User: How does a binder grip a helical surface where leucines and phenylalanines lie beside charged side chains and exposed backbone? It has to cover the greasy parts without stranding the polar ones. My target is an HPt domain-containing protein from an unclassified Brevundimonas, and my binder is a nanobody.

Target sequence: MTDPLEALRARFIERCRTDLAVLKAAPDEAELALTIHRLAGSAGSFGFPTISAIAADIDMSLRSGDARSREQLDNLIRVLEDAFTG

Starting nanobody: QVKLQESGGGLVQPGGSLRLSCASSVPISIILSMGWYRQAPGKQRELVAGILGLTQTVYADSVKGRFTISRDDAKNTVFLQMNSLTTEDTAVYYCNAFRVLRGRSYSYWGQGTQVTVSS

Structure prediction before any mutation:
Amino acid sequence: MTDPLEALRARFIERCRTDLAVLKAAPDEAELALTIHRLAGSAGSFGFPTISAIAADIDMSLRSGDARSREQLDNLIRVLEDAFTG
Amino acid sequence: QVKLQESGGGLVQPGGSLRLSCASSVPISIILSMGWYRQAPGKQRELVAGILGLTQTVYADSVKGRFTISRDDAKNTVFLQMNSLTTEDTAVYYCNAFRVLRGRSYSYWGQGTQVTVSS
Repeated sequence: MTDPLEALRARFIERCRTDLAVLKAAPDEAELALTIHRLAGSAGSFGFPTISAIAADIDMSLRSGDARSREQLDNLIRVLEDAFTG
Repeated sequence: QVKLQESGGGLVQPGGSLRLSCASSVPISIILSMGWYRQAPGKQRELVAGILGLTQTVYADSVKGRFTISRDDAKNTVFLQMNSLTTEDTAVYYCNAFRVLRGRSYSYWGQGTQVTVSS
């Protein structure tokens, strides 16, 4: 019997892996902004504060119209890979 | 290594309340989910209540409205408030922590605390 907590956390992990794949596939501006916003809001609340902090900085830059940093995005991708891929 | 220690179990009459605590040896902010499970004699261990991250909670149908899971990050502790207890709640209650690290999943269990509901 699948317990509801196992189901809930499996969905969260899969979403993070999906978000990583999106970021690596050179998303357009709209898709990038949505993906970054989701990560900024969720990763810290689920025990990944470094991921959340990096995503929040990028999210802030995107929302304020500032040029995003390619270095910050590359850093986010690397940290996500370290956490969610073996 | 995550070590978990349950406390707060005991004997209580039907209709009574207990508050269980689960102290973690590491900050609970680095743990993906924490949960309370219980096992009565002759039965399978079952989820009672869980918390994913800061606020997402799940409960077994048999305890909804009676039990509340919560966390206190400053104390590295997760709690289970149990109200309106019945004899069907008699079990050993176990704390579980689940962590994802470098693509691997790790599950940690406490030793358990006995809850007995009897008149």

Reply: Every judgment about binding here rests on computed structures and outcomes, not on experiments. Numbering is sequential along each chain, without an antibody scheme. At the start, the nanobody's CDR1 lies against target Leu5, Arg9, Phe12, Ile13 and Phe46, CDR2 spans target Pro4 to Arg9 and Ser45 to Phe46, and CDR3 reaches target Ala83 and Phe84.

User: Binder Leu54 rests on target Ser45 and shares a backbone hydrogen bond with it, while Gln56 meets target Phe46. Does binding get worse or better with p.Leu54Glu + p.Gln56Val?

Reply: Better, the prediction says, so this design becomes the baseline. Glu54 makes a backbone bond with target Gly47, lies against Pro49 and hydrogen-bonds to Thr50. Val56 covers target Phe46 and Gly47. Binder Leu32 and Leu52 both gain target Phe48, though Leu32 leaves Phe46. Together the mutations seem to seat CDR2 better on this target loop.

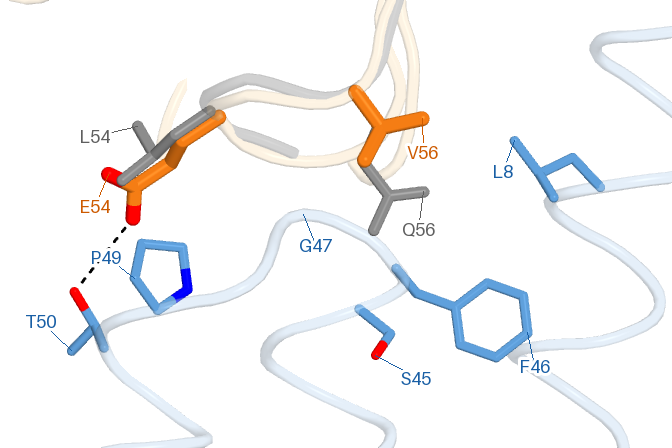
Mutations p.Leu54Glu + p.Gln56Val near target Phe46, Gly47, Pro49 and Thr50, with old side chains gray, new ones orange and target residues blue. Dashes in these pictures mark polar contacts in a single prediction; the text goes by what most predictions agree on, which may be fewer bonds.

User: Binder Arg102 has backbone bonds to target Asp82 and Ala83, and Ser105 has no steady contact. Is binding preserved with p.Arg102Tyr + p.Ser105Glu?

Reply: Yes, it is predicted to be essentially preserved, and the baseline stays. Tyr102 keeps the bond to target Asp82, while Glu105 only grazes target Ile13 and Arg17. A contact made through backbone may tolerate this side-chain swap.

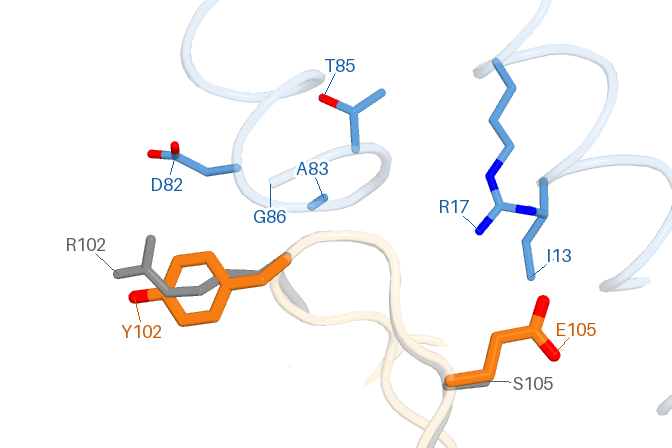
Mutations p.Arg102Tyr + p.Ser105Glu with target Ile13, Arg17, Asp82 and Ala83.

User: Binder Leu32 touches target Arg9, Phe12, Ile13 and Phe48, and binder Phe98 shares Arg9 and Ile13. What's the verdict on p.Leu32Tyr + p.Phe98Leu?

Reply: Unfavourable, with far weaker predicted binding. No reliable complex emerges. Tyrosine may crowd the helix, or leucine may cover it less well than an aromatic ring.

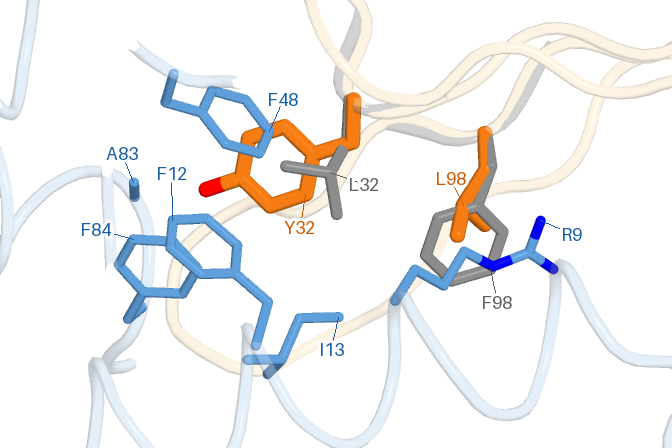
Mutations p.Leu32Tyr + p.Phe98Leu, overlaid on the baseline pose near target Arg9, Phe12 and Ile13.

User: Binder Ile31 has no lasting contact, while Leu32 still meets target Arg9, Phe12, Ile13 and Phe48. Is p.Ile31Phe + p.Leu32Thr a stronger binder than the baseline?

Reply: Yes, stronger as modelled, and both mutations join the baseline. Phe31 has no steady partner either, and Thr32 keeps only target Arg9 and Ile13. A smaller residue at 32 might fit more easily, but the contacts don't explain the gain.

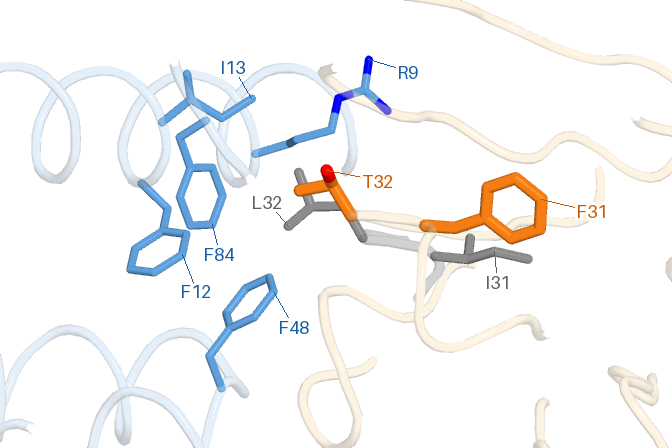
Mutations p.Ile31Phe + p.Leu32Thr with target Arg9, Phe12, Ile13 and Phe48.

User: Binder Gly50 brushes target Leu5, and Val56 covers target Phe46 and Gly47. Is binding better or worse with p.Gly50Asn + p.Val56Leu?

Reply: Much worse, by prediction, and the nanobody cannot be placed with confidence. Both mutations add bulk, perhaps where there is little room.

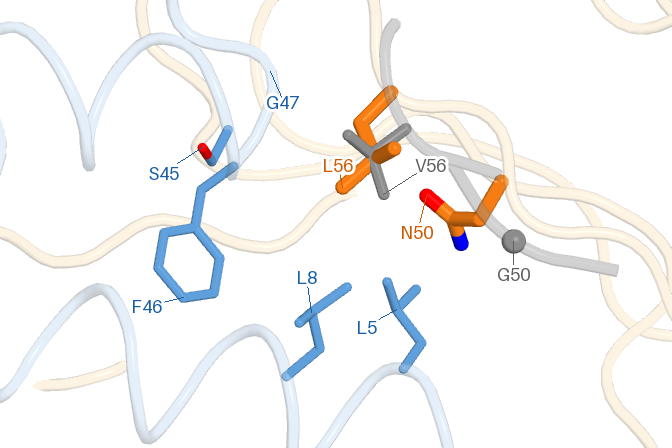
Mutations p.Gly50Asn + p.Val56Leu with target Leu5, Phe46 and Gly47.

User: With binder Gly50 just reaching target Leu5 and Phe98 against target Arg9, is binding preserved with p.Gly50Ala + p.Phe98Asn?

Reply: No, it is expected to fall sharply, with no dependable pose. Even a methyl at 50 may be too much, or the ring at 98 may be needed against the long arginine side chain.

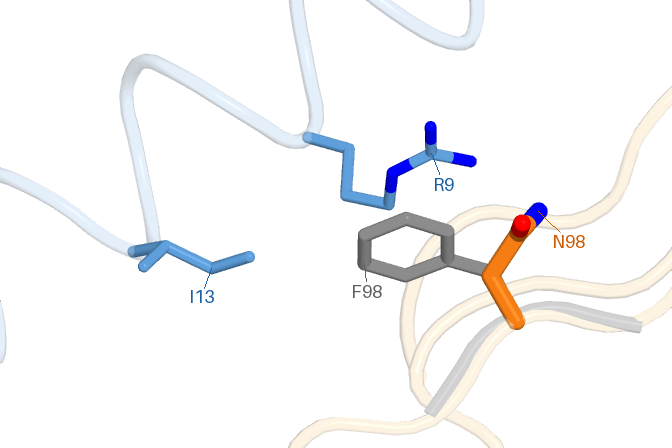
Mutation p.Phe98Asn, overlaid on the baseline pose near target Arg9 and Ile13.

User: Binder Gly35 skims target Leu5, and Gly103 has a backbone bond to target Thr85. What's the verdict on p.Gly35Leu + p.Gly103Tyr?

Reply: Strongly unfavourable for computed binding, and the docking is uncertain. Glycine permits close approach and unusual backbone angles, and large replacements could spoil either.

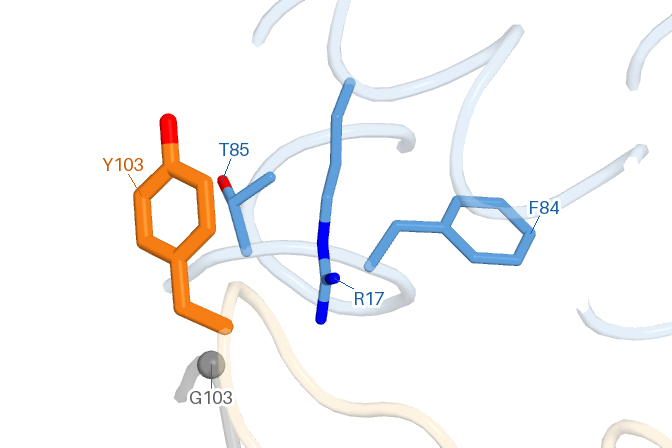
Mutation p.Gly103Tyr, overlaid on the baseline pose near target Arg17, Phe84 and Thr85.

User: Binder Ser33 touches target Leu5 and hydrogen-bonds to Arg9, while Thr55 grazes target Gly47. Does p.Ser33Arg + p.Thr55Ser bind more tightly or more loosely than the baseline?

Reply: Far more loosely, the model suggests, without a trustworthy pose. Arginine would bring bulk and positive charge beside target Arg9, a plausible cause that this pair doesn't isolate.

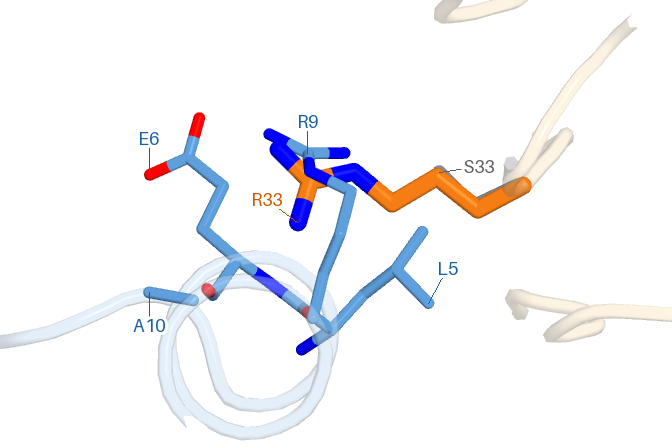
Mutation p.Ser33Arg, overlaid on the baseline pose near target Leu5 and Arg9.

User: Binder Ser33 has that bond to target Arg9, and Arg102 now rests on target Gly86. Is p.Ser33Asp + p.Arg102Tyr a stronger binder?

Reply: No, it is predicted to be far weaker. The nanobody docks differently, with Asp33 against target Leu34, His37 and Arg38, forming a salt bridge to the last, and Tyr102 brushing target Leu8. Since Tyr102 is tolerated in an earlier pair, suspicion falls on aspartate, despite a charge that complements target Arg9.

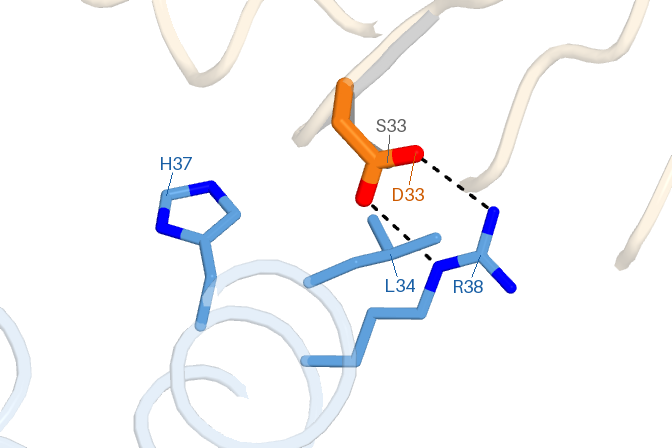
Mutation p.Ser33Asp with target Leu34, His37 and Arg38.

User: Binder Leu52 nestles among target Leu8, Arg9, Phe46 and Phe48, and Leu101 skims target Asp82. Does binding get worse or better with p.Leu52Lys + p.Leu101Phe?

Reply: Much worse in the prediction, which settles on no convincing arrangement. Burying a lysine charge in that largely hydrophobic patch is probably costly, though Phe101 may contribute.

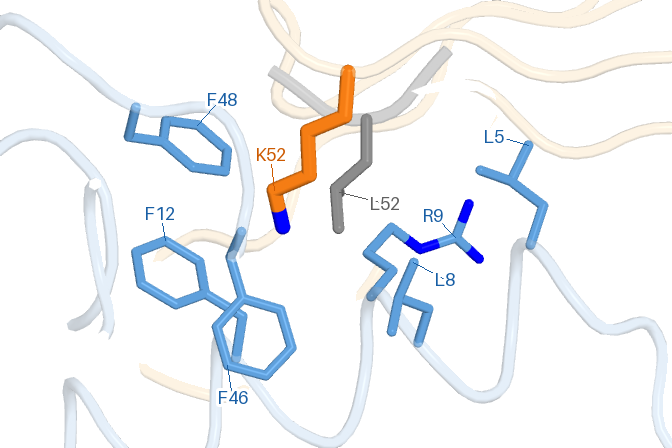
Mutation p.Leu52Lys, overlaid on the baseline pose near target Leu8, Arg9, Phe46 and Phe48.

User: Binder Thr32 contacts target Arg9 and Ile13, and Arg102 contacts target Gly86. Is binding preserved with p.Thr32Gln + p.Arg102His?

Reply: No, modelled binding is greatly reduced. The pose shifts: Gln32 bonds to the backbone of target Gly47 and touches Phe48, and His102 makes a backbone bond with target Asp82. Binder Leu52 loses target Arg9 and Phe48, and binder Glu54 loses its Gly47 bond. The new contacts apparently cannot replace that CDR2 grip.

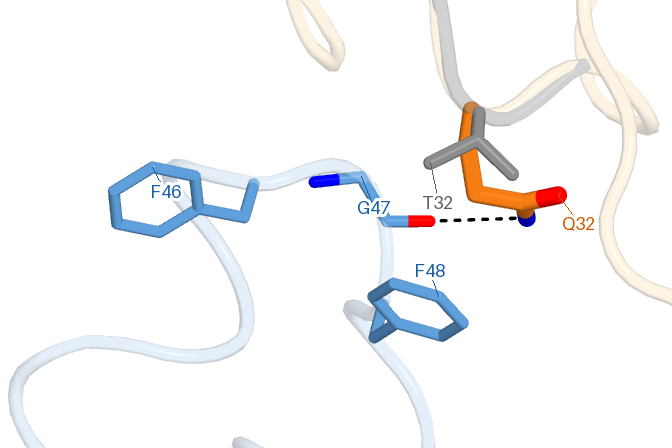
Mutation p.Thr32Gln with target Phe46, Gly47 and Phe48.

User: Binder Val56 lies on target Phe46 and Gly47, and Val58 on target Leu5. What's the verdict on p.Val56Thr + p.Val58Ala?

Reply: Unfavourable, with weaker predicted binding. Thr56 hydrogen-bonds to the backbone of target Ser45, Phe46 and Gly47, and binder Glu54 and Thr55 also gain bonds, but Ala58 meets target Pro4 instead of Leu5. Polar groups must shed water to pair up, so the bonds may not repay the lost hydrophobic contact.

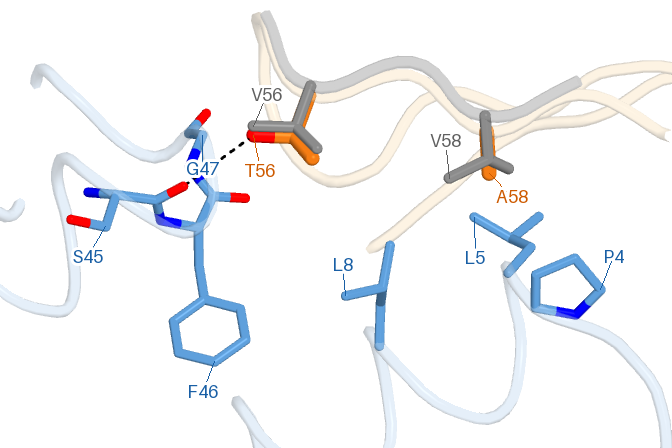
Mutations p.Val56Thr + p.Val58Ala with target Pro4, Leu5, Ser45, Phe46 and Gly47.

User: Binder Leu52 meets target Leu8, Arg9, Phe46 and Phe48, while Glu54 holds target Gly47 and Pro49. Does p.Leu52Ala + p.Glu54Met bind more tightly or more loosely?

Reply: Far more loosely, as computed. In a shifted pose, Ala52 retains only target Phe46, Met54 hardly reaches target Ser45, and binder Val56 moves to target Leu8. Alanine is probably too short to anchor CDR2, although both mutations could matter.

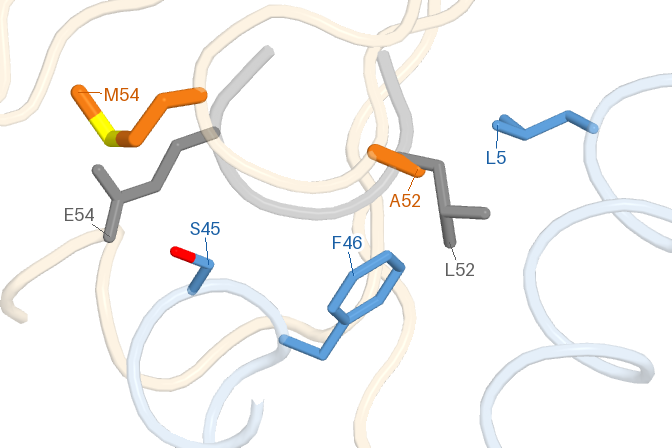
Mutations p.Leu52Ala + p.Glu54Met with target Leu5, Ser45 and Phe46.

User: Binder Gly35 and Thr55 lightly touch target Leu5 and Gly47, respectively. Is p.Gly35Ser + p.Thr55Val stronger than the baseline?

Reply: No, much weaker by prediction. Ser35 still only grazes target Leu5, Val55 settles against target Gly47, and binder Val58 loses Leu5. These modest changes don't readily explain so large a drop.

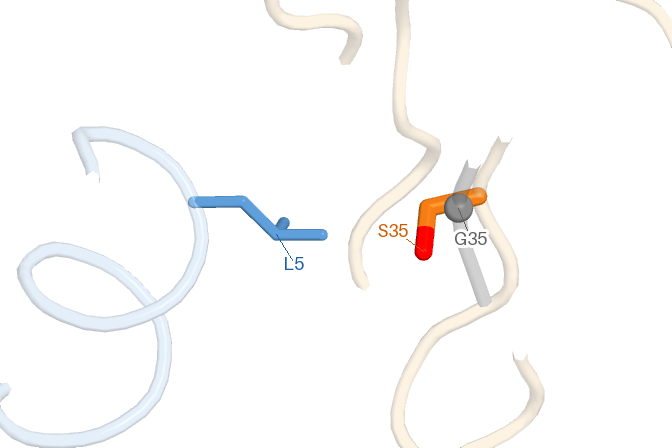
Mutation p.Gly35Ser with target Leu5.

User: Binder Thr32 sits against target Arg9 and Ile13, and Gly50 skims target Leu5. Does binding get worse or better with p.Thr32Ile + p.Gly50His?

Reply: It is expected to be far worse. Ile32 touches target Arg9 and Phe84, and His50 presses on target Leu5. Binder Ser33 loses Leu5, and framework Tyr37 and Leu47 lose their packing against target Asp3. Histidine may wedge this end of the interface open.

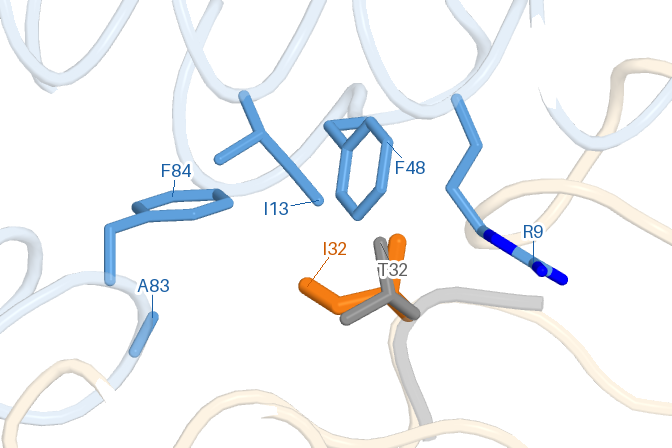
Mutation p.Thr32Ile with target Arg9, Ile13 and Phe84.

User: Binder Gly53 brushes target Phe46, Gly47 and Phe48, and Gly103 shares a backbone bond with target Thr85. Is binding preserved with p.Gly53Ala + p.Gly103Arg?

Reply: No, predicted binding drops steeply. Ala53 meets target Ser45, Arg103 rests on target Thr85 without the bond, and binder Val56 loses target Gly47. Either side chain may disturb a close-fitting loop.

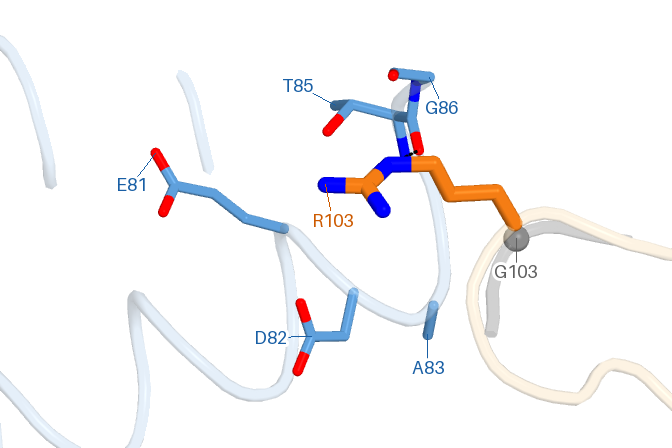
Mutation p.Gly103Arg with target Asp82, Ala83 and Thr85.

User: Binder Val58 covers target Leu5, and Phe98 lies along target Arg9. What's the verdict on p.Val58Ala + p.Phe98Ser?

Reply: Very unfavourable as modelled, with no well-defined complex. Both mutations remove hydrophobic surface, probably leaving the target helix poorly covered.

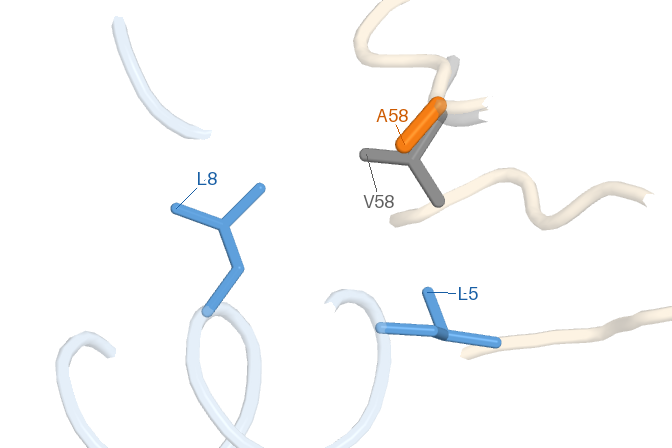
Mutation p.Val58Ala, overlaid on the baseline pose near target Leu5 and Leu8.

User: Binder Thr32 meets target Arg9 and Ile13, and Gly103 bonds to target Thr85. Does p.Thr32Ile + p.Gly103Ile bind more tightly or more loosely?

Reply: More loosely, by prediction. Ile32 keeps target Arg9 but trades Ile13 for Phe48, and Ile103 finds no stable partner. Either the trade or the lost backbone bond could be responsible.

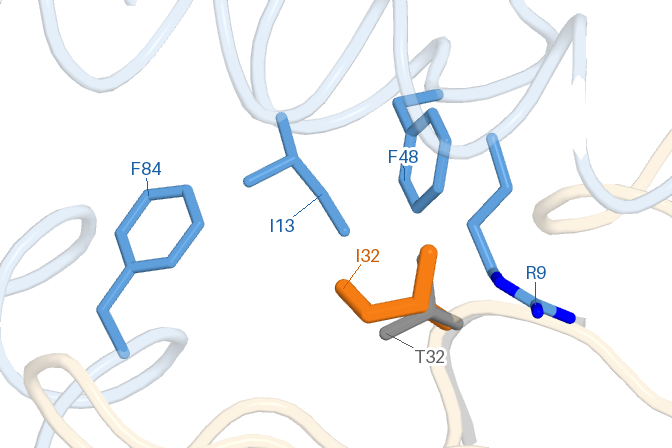
Mutation p.Thr32Ile with target Arg9, Ile13 and Phe48.

User: Binder Leu52 sits among target Leu8, Arg9, Phe46 and Phe48, with Glu54 against target Gly47 and Pro49. Is p.Leu52Ile + p.Glu54Lys stronger than the baseline?

Reply: No, its computed binding is far weaker. Ile52 keeps those partners and adds target Leu5, while Lys54 makes backbone bonds with target Phe46 and Gly47. However, binder Ser33 and Val58 lose target Leu5, and binder Val56 loses target Gly47. The altered branching or reversed charge may unsettle neighbouring contacts.

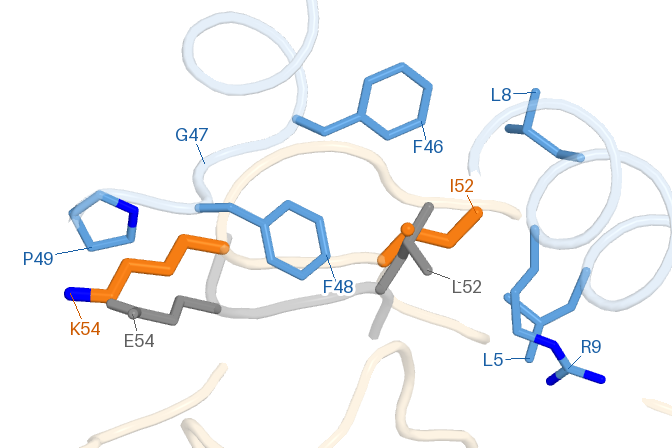
Mutations p.Leu52Ile + p.Glu54Lys with target Leu5, Arg9, Phe46, Gly47 and Pro49.

User: Which design is best overall?

Reply: The one carrying p.Ile31Phe + p.Leu32Thr + p.Leu54Glu + p.Gln56Val. It is predicted to bind far better than the start, with moderate confidence in its interface.

Final nanobody: QVKLQESGGGLVQPGGSLRLSCASSVPISIFTSMGWYRQAPGKQRELVAGILGETVTVYADSVKGRFTISRDDAKNTVFLQMNSLTTEDTAVYYCNAFRVLRGRSYSYWGQGTQVTVSS

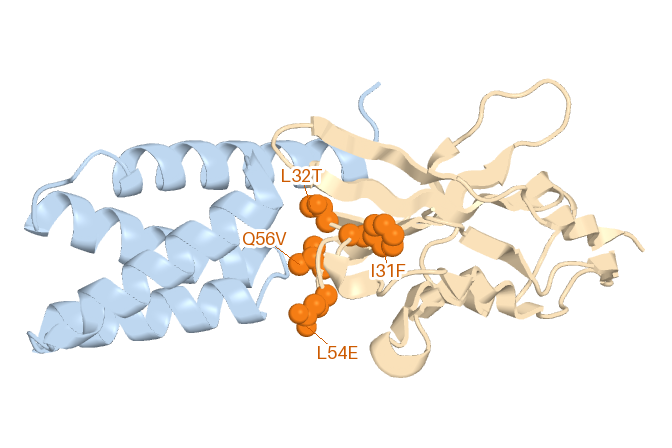
The final complex, target pale blue and binder pale orange, with the side chains changed from the start as orange spheres.

User: What does this target want from a binder?

Reply: The predictions favour a hydrophobic centre: binder Leu52 among target Leu8, Arg9, Phe46 and Phe48, Val56 on target Phe46, Val58 on target Leu5, and Phe98 along target Arg9. Beside these, they favour small polar residues, with binder Thr32 against target Arg9 and Ile13, and Ser33 bonded to that arginine. Binder Glu54 and Gly103 hold the edges through backbone bonds to target Gly47 and Thr85. Binder Tyr37, Leu47 and Val100 also make contact but go untested.

Designs fare worse in the predictions when they replace binder glycines 35, 50, 53 or 103, put charge at 33 or 52, enlarge Thr32, or shrink the hydrophobic anchors. Because the mutations come in pairs, each preference is an inference, but the pattern favours keeping close hydrophobic packing over trading it for extra hydrogen bonds.